Q: The target is a MarR family winged helix-turn-helix transcriptional regulator from Actinomycetes: MDEALRPLGLSAPQYLCLELLSRAPGASTSDLAREAFVTRQTMSTLLRSLVDRGLAQRAAQASSGRALPARLTPEGWDLLREASRVTVEVERVMISPLSESQLRAVQEALSACIAALEK

The starting binder is a nanobody: QVQLQESGGGLVQPGGSLRLSCAASGSIGRINLMGWYRQAPGKQREQVATILNNGLLLYADSVKGRFTISRDNAKNTVYLQMNSLKPEDTAVYYCNALTKYSDGTKRRSWGQGTQVTVSS

Predicted starting complex, target first:
């Protein structure tokens, strides 16, 4: 995944951060970290990298001195859409040698794993 | 900095074809991708077709099978062959490139846009 995103200058964690922001604009750093299963410090570093590159921006004002929420810039949206299309194309290429029966078997195995973890 | 020059837009009947070109010049650096966005009146800009330097081709779902992006590396030029055009394809088409320079800077450059109009 990181290799496929390299032309965009994105790591996989940065891509995840862009996607989370697209679904929850204005989410706090703590909320994003929880959603991504990383520490708040790790998420803060990721967000700073996106802000420094102009892909995300902080709110204009912090009323309480708490961490400012962030949202995607227009360039951030463009890059996210490109990155999402990269992931779809990589997935298509990865599964292209599989027969329908092989793909079904993989899907069933993964579903069983997911079900086991939810209990 | 990269300068992008589009050409090939125009007026065409539904079902017709157009070929857009975009030539890159100037301080080229390493071009990591080139491609096309479009914007119709009152709509958000959308990615149409992109060619990455690793060979991947990215298309919007609405244009798959009708549009083809290609690149002439010797000329630093990308082309968008647009077939089976529909009125919904009417928009200003913007060429863009994402360039990486030796200092690690990544810059996206935009062309001025070329109008494509599909009307009966």
């Amino acid at each position: 995944m990181d290799e496929a995103l390299r032309p965009l200058g994105l790591s996989a964690p940065q891509y995840l951060c862009l996607e989370l922001l697209s679904r929850a604009p204005g989410a706090s750093t703590s909320d994003l970290a929880r959603e991504a299963f990383v520490t708040r410090q790790t998420m803060s570093t990721l967000l700073r990298s996106l802000v420094d590159r102009g892909l995300a921006q902080r709110a204009a004002q912090a009323s309480s001195g708490r961490a400012l929420p962030a949202r995607l810039t227009p360039e951030g949206w463009d890059l996210l859409r490109e990155a999402s299309r990269v992931t779809v194309e990589v997935e298509r290429v990865m599964i292209s040698p599989l027969s329908e029966s092989q793909l079904r078997a993989v899907q069933e195995a993964l579903s069983a794993c997911i079900a086991a973890l939810e209990k | 900095q990269v300068q992008l020059q589009e050409s090939g837009g125009g007026l065409v009947q539904p079902g017709g074809s157009l070929r857009l070109s975009c030539a890159a010049s100037g301080s080229i650096g390493r071009i990591n991708l080139m491609g096309w966005y479009r914007q119709a009146p009152g709509k958000q800009r959308e990615q149409v077709a992109t060619i990455l330097n690793n060979g991947l081709l990215l298309y919007a779902d609405s244009v798959k099978g009708r549009f083809t992006i290609s690149r002439d590396n010797a000329k630093n030029t990308v082309y968008l062959q647009m077939n089976s055009l529909k009125p919904e394809d009417t928009a200003v088409y913007y060429c863009n490139a994402l360039t990486k320079y030796s200092d690690g800077t990544k810059r996206r450059s935009w062309g001025q846009g070329t109008q494509v109009t599909v009307s009966s």

With residues numbered sequentially along each chain, how does the binder sit?

A: Every structure and outcome here is computed, not measured. The binder covers a mostly helical surface. Its Asn32, Leu52 and Asn54 gather around target Pro7, while Leu98 and Lys106 in CDR3 meet Leu8, Gly9 and Arg53. Binder Tyr37, Arg45 and Arg108 engage the acidic Asp78 and Glu82, and Gln47, Leu58 and Tyr59 reach Arg85.

Q: Does the Asn32Ser + Leu33Asp variant gain or lose predicted affinity?

A: It loses affinity, and no reliable pose emerges. In CDR1, Asn32 rests against target Pro7 and hydrogen-bonds to its backbone, while Leu33 grazes Leu8 and Glu82. Serine may be too short, or aspartate may repel Glu82.

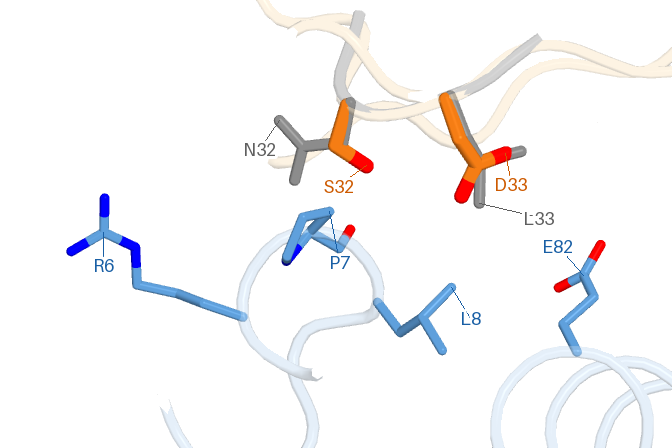
Asn32Ser + Leu33Asp overlaid on the earlier pose near Pro7, Leu8 and Glu82, with old side chains gray, new ones orange and target residues blue. Only one of the repeated predictions is pictured each time, with dashes for its possible hydrogen bonds; the discussion ignores those that don't recur across predictions.

Q: Can Thr50Ser + Arg108Lys be regarded as beneficial?

A: No, it is predicted to be detrimental, with an uncertain pose. Thr50 in CDR2 only brushes target Glu82, whereas Arg108 forms a salt bridge with it. Lysine keeps the charge but may lack the right geometry, though either mutation could be responsible.

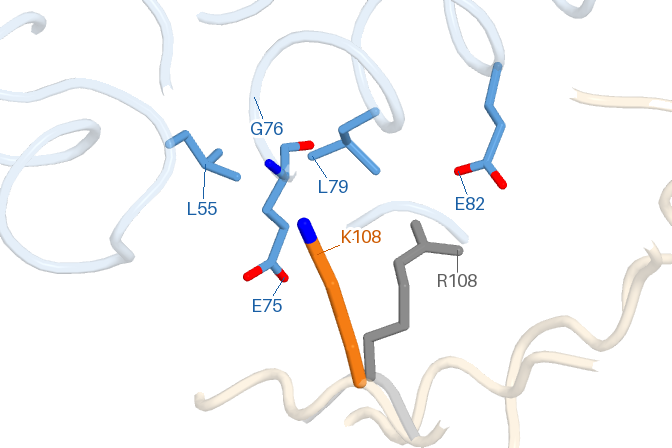
Arg108Lys overlaid on the earlier pose near target Glu75, Leu79 and Glu82.

Q: What happens to affinity with Leu98Ile + Lys100Glu?

A: Predicted affinity rises sharply, making this the running best. The contacts do not explain it. Leu98 leans on target Leu8, Ile98 merely skims Pro7, Arg53 and Leu79, and neither residue at 100 has a steady partner here. Binder Asn32 loses its hydrogen bond, while Lys106 no longer lies close to the like-charged Arg53.

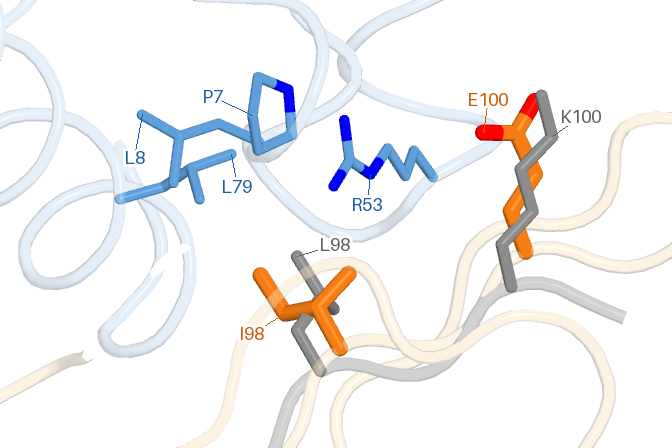
Leu98Ile + Lys100Glu with target Pro7, Leu8, Arg53 and Leu79.

Q: True or false: adding Lys106Phe would outperform the running best.

A: True, as modelled, and it is carried forward. Phenylalanine keeps lysine's contacts with target Gly9 and Arg53 and adds Leu8. A neutral ring probably suits this partly hydrophobic spot better than a positive charge beside arginine. Binder Asn32 regains its hydrogen bond to Pro7, while binder Asn53 loses contact with that proline.

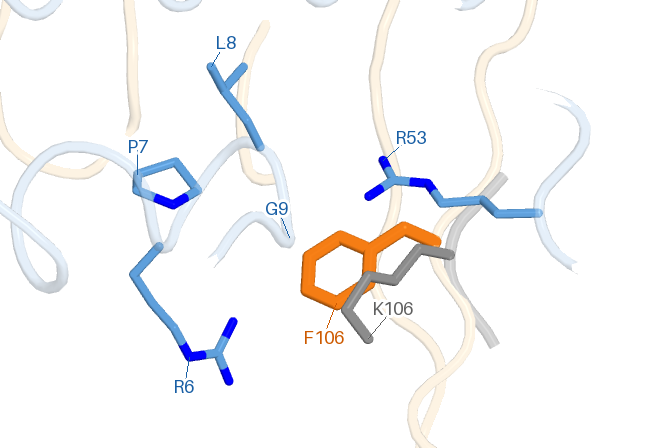
Lys106Phe beside target Leu8, Gly9 and Arg53.

Q: Is binding worse or better with Glu100Gly?

A: It is predicted to be worse. In the running best, Glu100 now forms a salt bridge with target Arg6. Glycine has no steady contact, so the lost charge pair is a likely cause.

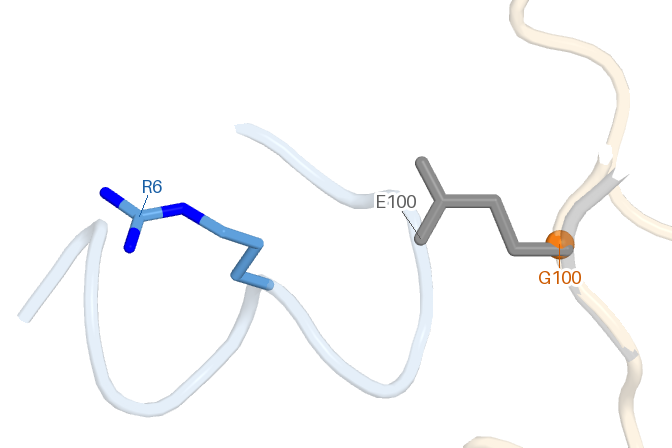
Glu100Gly with target Arg6.

Q: Evaluate Asn32Gln + Leu58Ser: better binder, worse binder, or equivalent?

A: A worse binder, by prediction. Gln32 still touches target Pro7 but loses the backbone hydrogen bond. In CDR2, Leu58 covers Arg85 and Val86, whereas serine reaches only Arg85. Binder Leu52 picks up Val86, and Asn54 leaves Pro7. Either mutation could carry the cost.

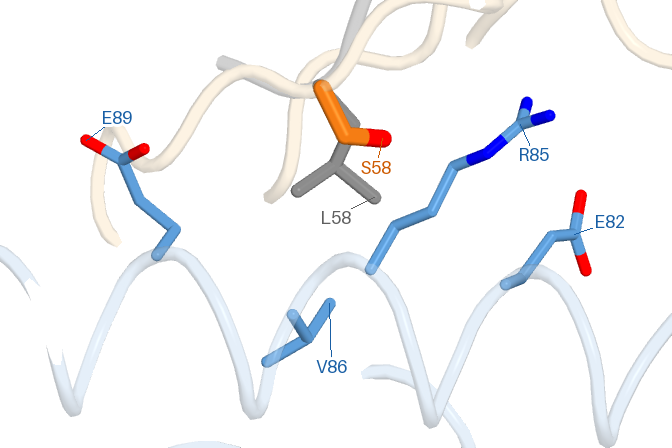
Leu58Ser near target Arg85 and Val86.

Q: Does the Leu57Ile variant gain or lose affinity?

A: Neither; computed affinity is about the same, so Leu57 stays. Both side chains only graze target Glu89, suggesting that this CDR2 position contributes little.

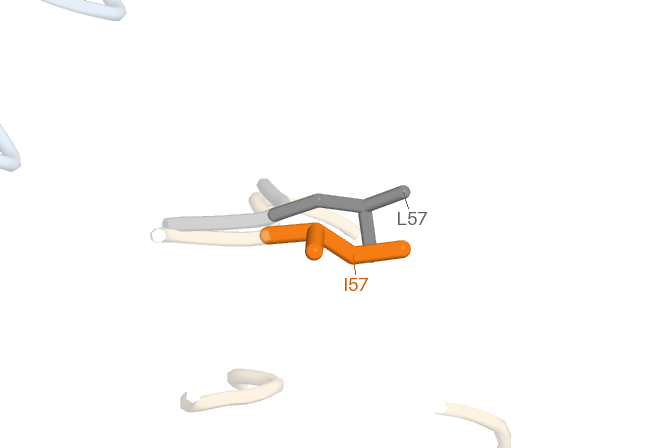
Leu57Ile, with no target residue close enough to draw.

Q: Is Phe106Tyr beneficial for engaging the target?

A: No, it is predicted to be inconsequential, and Phe106 stays. Tyrosine keeps the contacts with target Leu8, Gly9 and Arg53 and adds a hydrogen bond to the Arg6 backbone. That bond may only repay the cost of taking the hydroxyl out of water.

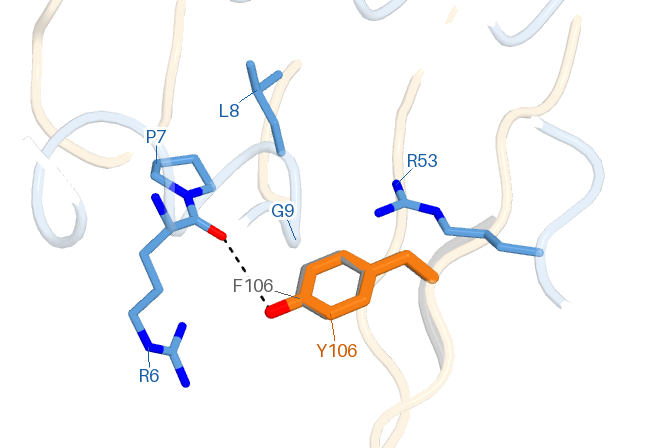
Phe106Tyr with target Arg6, Leu8, Gly9 and Arg53.

Q: What happens to affinity when Arg108Tyr is introduced?

A: Predicted affinity falls steeply. Arg108 in the running best makes salt bridges with target Glu75 and Glu82. Tyrosine lies against Asp78 and Leu79 and hydrogen-bonds to Glu82, but a neutral ring probably cannot replace those charge pairs. Other contacts shift too, with binder Phe106 leaving Arg53 and Tyr37 leaving Asp78.

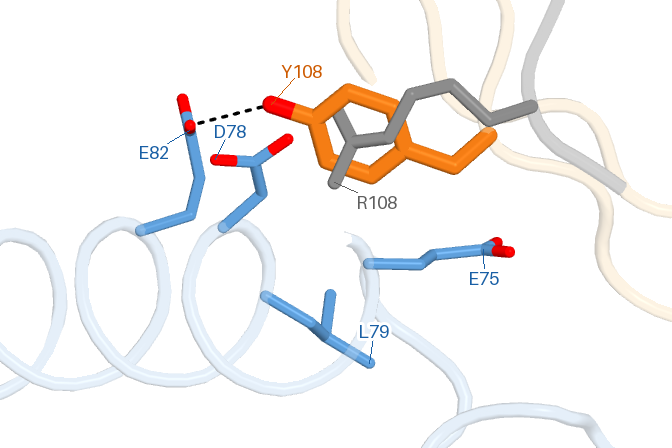
Arg108Tyr among target Glu75, Asp78, Leu79 and Glu82.

Q: True or false: Asn96His + Glu100Tyr would outperform the running best.

A: False, it is expected to underperform by a wide margin. At 96 in CDR3, both residues just brush target Glu82. Tyr100 gives up the Arg6 salt bridge and finds no steady partner. That echoes the glycine result, although histidine may share the blame.

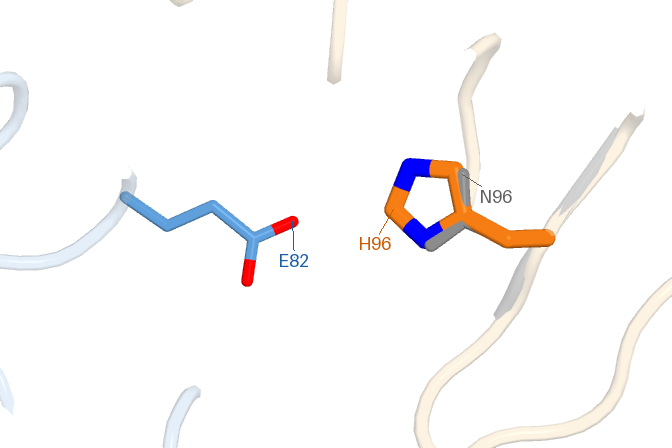
Asn96His near target Glu82.

Q: Is binding worse or better with Thr105Ser + Phe106Tyr?

A: Neither; predicted binding is essentially unchanged, and the running best stands. Neither residue at 105 holds a target contact, and Tyr106 covers Leu8, Gly9 and Arg53 as phenylalanine does, this time without the extra hydrogen bond.

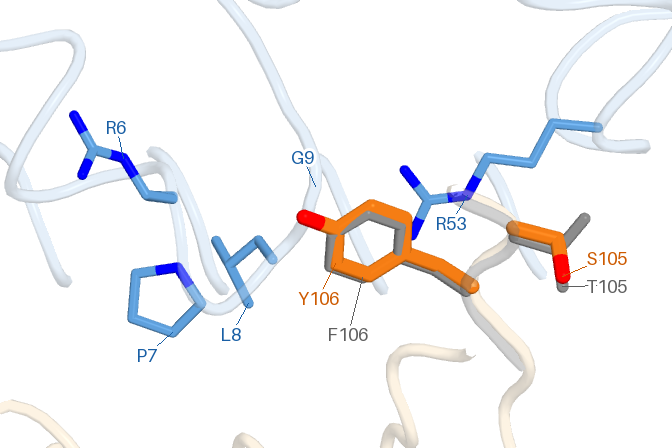
Thr105Ser + Phe106Tyr with target Leu8, Gly9 and Arg53.

Q: How does Leu58Ala rate: better, worse, or equivalent?

A: It is modelled as a worse binder. Like serine, alanine keeps target Arg85 but loses Val86, which binder Leu52 takes up. This mutation comes alone, suggesting that position 58 needs enough hydrophobic bulk to reach the valine.

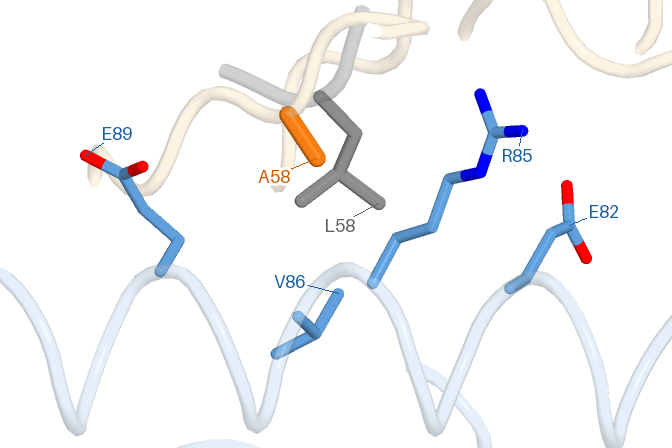
Leu58Ala near target Arg85 and Val86.

Q: Does the Thr50Ser + Leu58Ile variant gain or lose affinity?

A: It gains predicted affinity and becomes the running best. Ile58 retains target Arg85 and Val86 and adds Glu82, so its branched shape may fit the helix more closely. Ser50, like threonine, only skims Glu82. Neither mutation can be credited alone, but serine at 50 is evidently tolerated here.

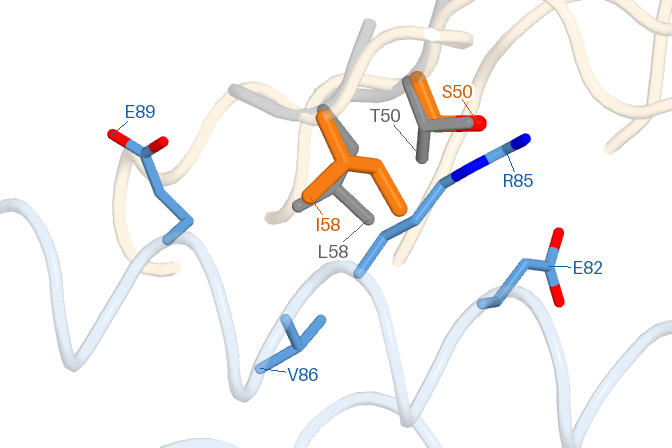
Thr50Ser + Leu58Ile with target Glu82, Arg85 and Val86.

Q: Can Leu57Phe be regarded as beneficial?

A: No, it makes little difference to predicted binding and is not kept. Even the larger ring only grazes target Glu89, consistent with a position at the fringe of the interface.

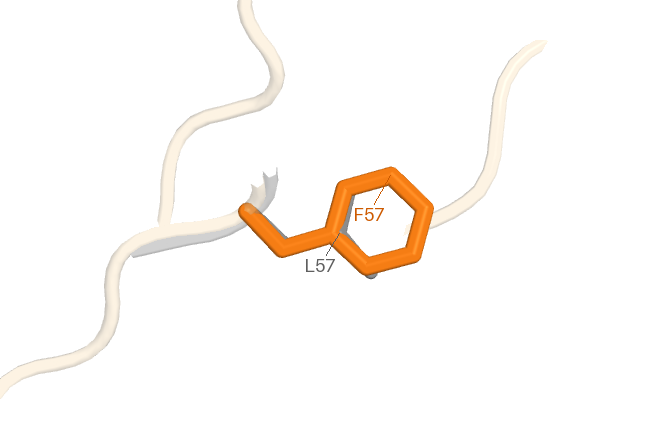
Leu57Phe, with no target residue near enough to show.

Q: What happens to affinity with Ile58Arg?

A: Computed affinity drops sharply, and the pose becomes unreliable. Isoleucine fits against target Glu82, Arg85 and Val86. Despite the nearby glutamate, a long, charged arginine plausibly disrupts that packing and repels Arg85.

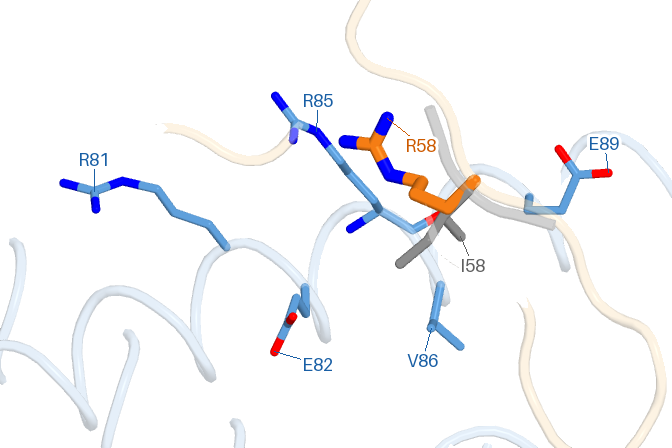
Ile58Arg overlaid on the earlier pose near target Glu82, Arg85 and Val86.

Q: True or false: Ser50Arg + Phe106Ile would outperform the running best.

A: False, it is predicted to fall far behind, with no dependable pose. Arginine may be too large for the spot beside target Glu82, and isoleucine may not cover Leu8, Gly9 and Arg53 as a ring does. The two effects cannot be separated.

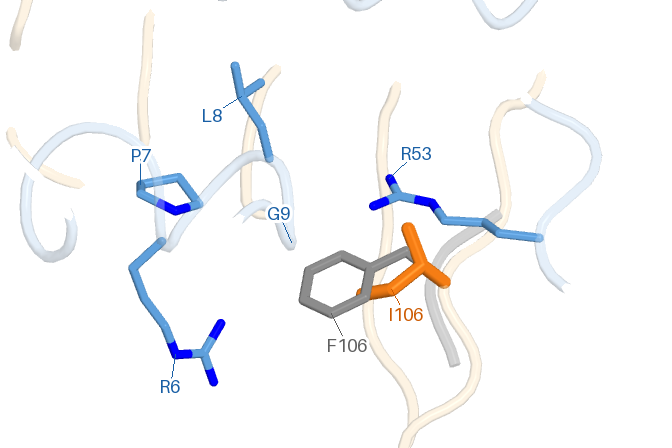
Phe106Ile overlaid on the earlier pose near target Leu8, Gly9 and Arg53.

Q: Which design is best overall?

A: The one carrying Thr50Ser + Leu58Ile + Leu98Ile + Lys100Glu + Lys106Phe. It is predicted to bind far better than the start, with a confidently modelled interface.

Its sequence is: QVQLQESGGGLVQPGGSLRLSCAASGSIGRINLMGWYRQAPGKQREQVASILNNGLLIYADSVKGRFTISRDNAKNTVYLQMNSLKPEDTAVYYCNAITEYSDGTFRRSWGQGTQVTVSS

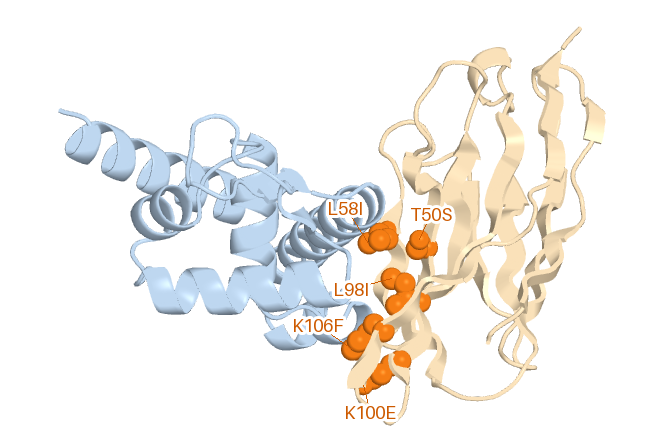
The final complex, with the target pale blue, the binder pale orange and side chains that differ from the start as orange spheres.

Q: What does this target want from a binder?

A: The predictions favor matched charges: glutamate at binder position 100 for target Arg6, and arginine at 108 for Glu75 and Glu82. They favor an aromatic ring at 106 over Leu8, Gly9 and Arg53, and a medium-sized hydrophobic residue at 58 against Arg85 and Val86, with Ile58 alongside Ser50 doing best.

Binder Asn32, Leu52 and Asn54 hold target Pro7, while framework Tyr37, Arg45 and Gln47 hold Glu82, Asp78 and Arg85, respectively. Of these, only Asn32 is varied, always with another mutation, so the case for keeping them rests mainly on their contacts. Positions 57 and 105 tolerate the changes tried.

The predictions argue against removing the charge at 100 or 108, shrinking 58, or putting a positive side chain at 58 or 106, where it faces a target arginine.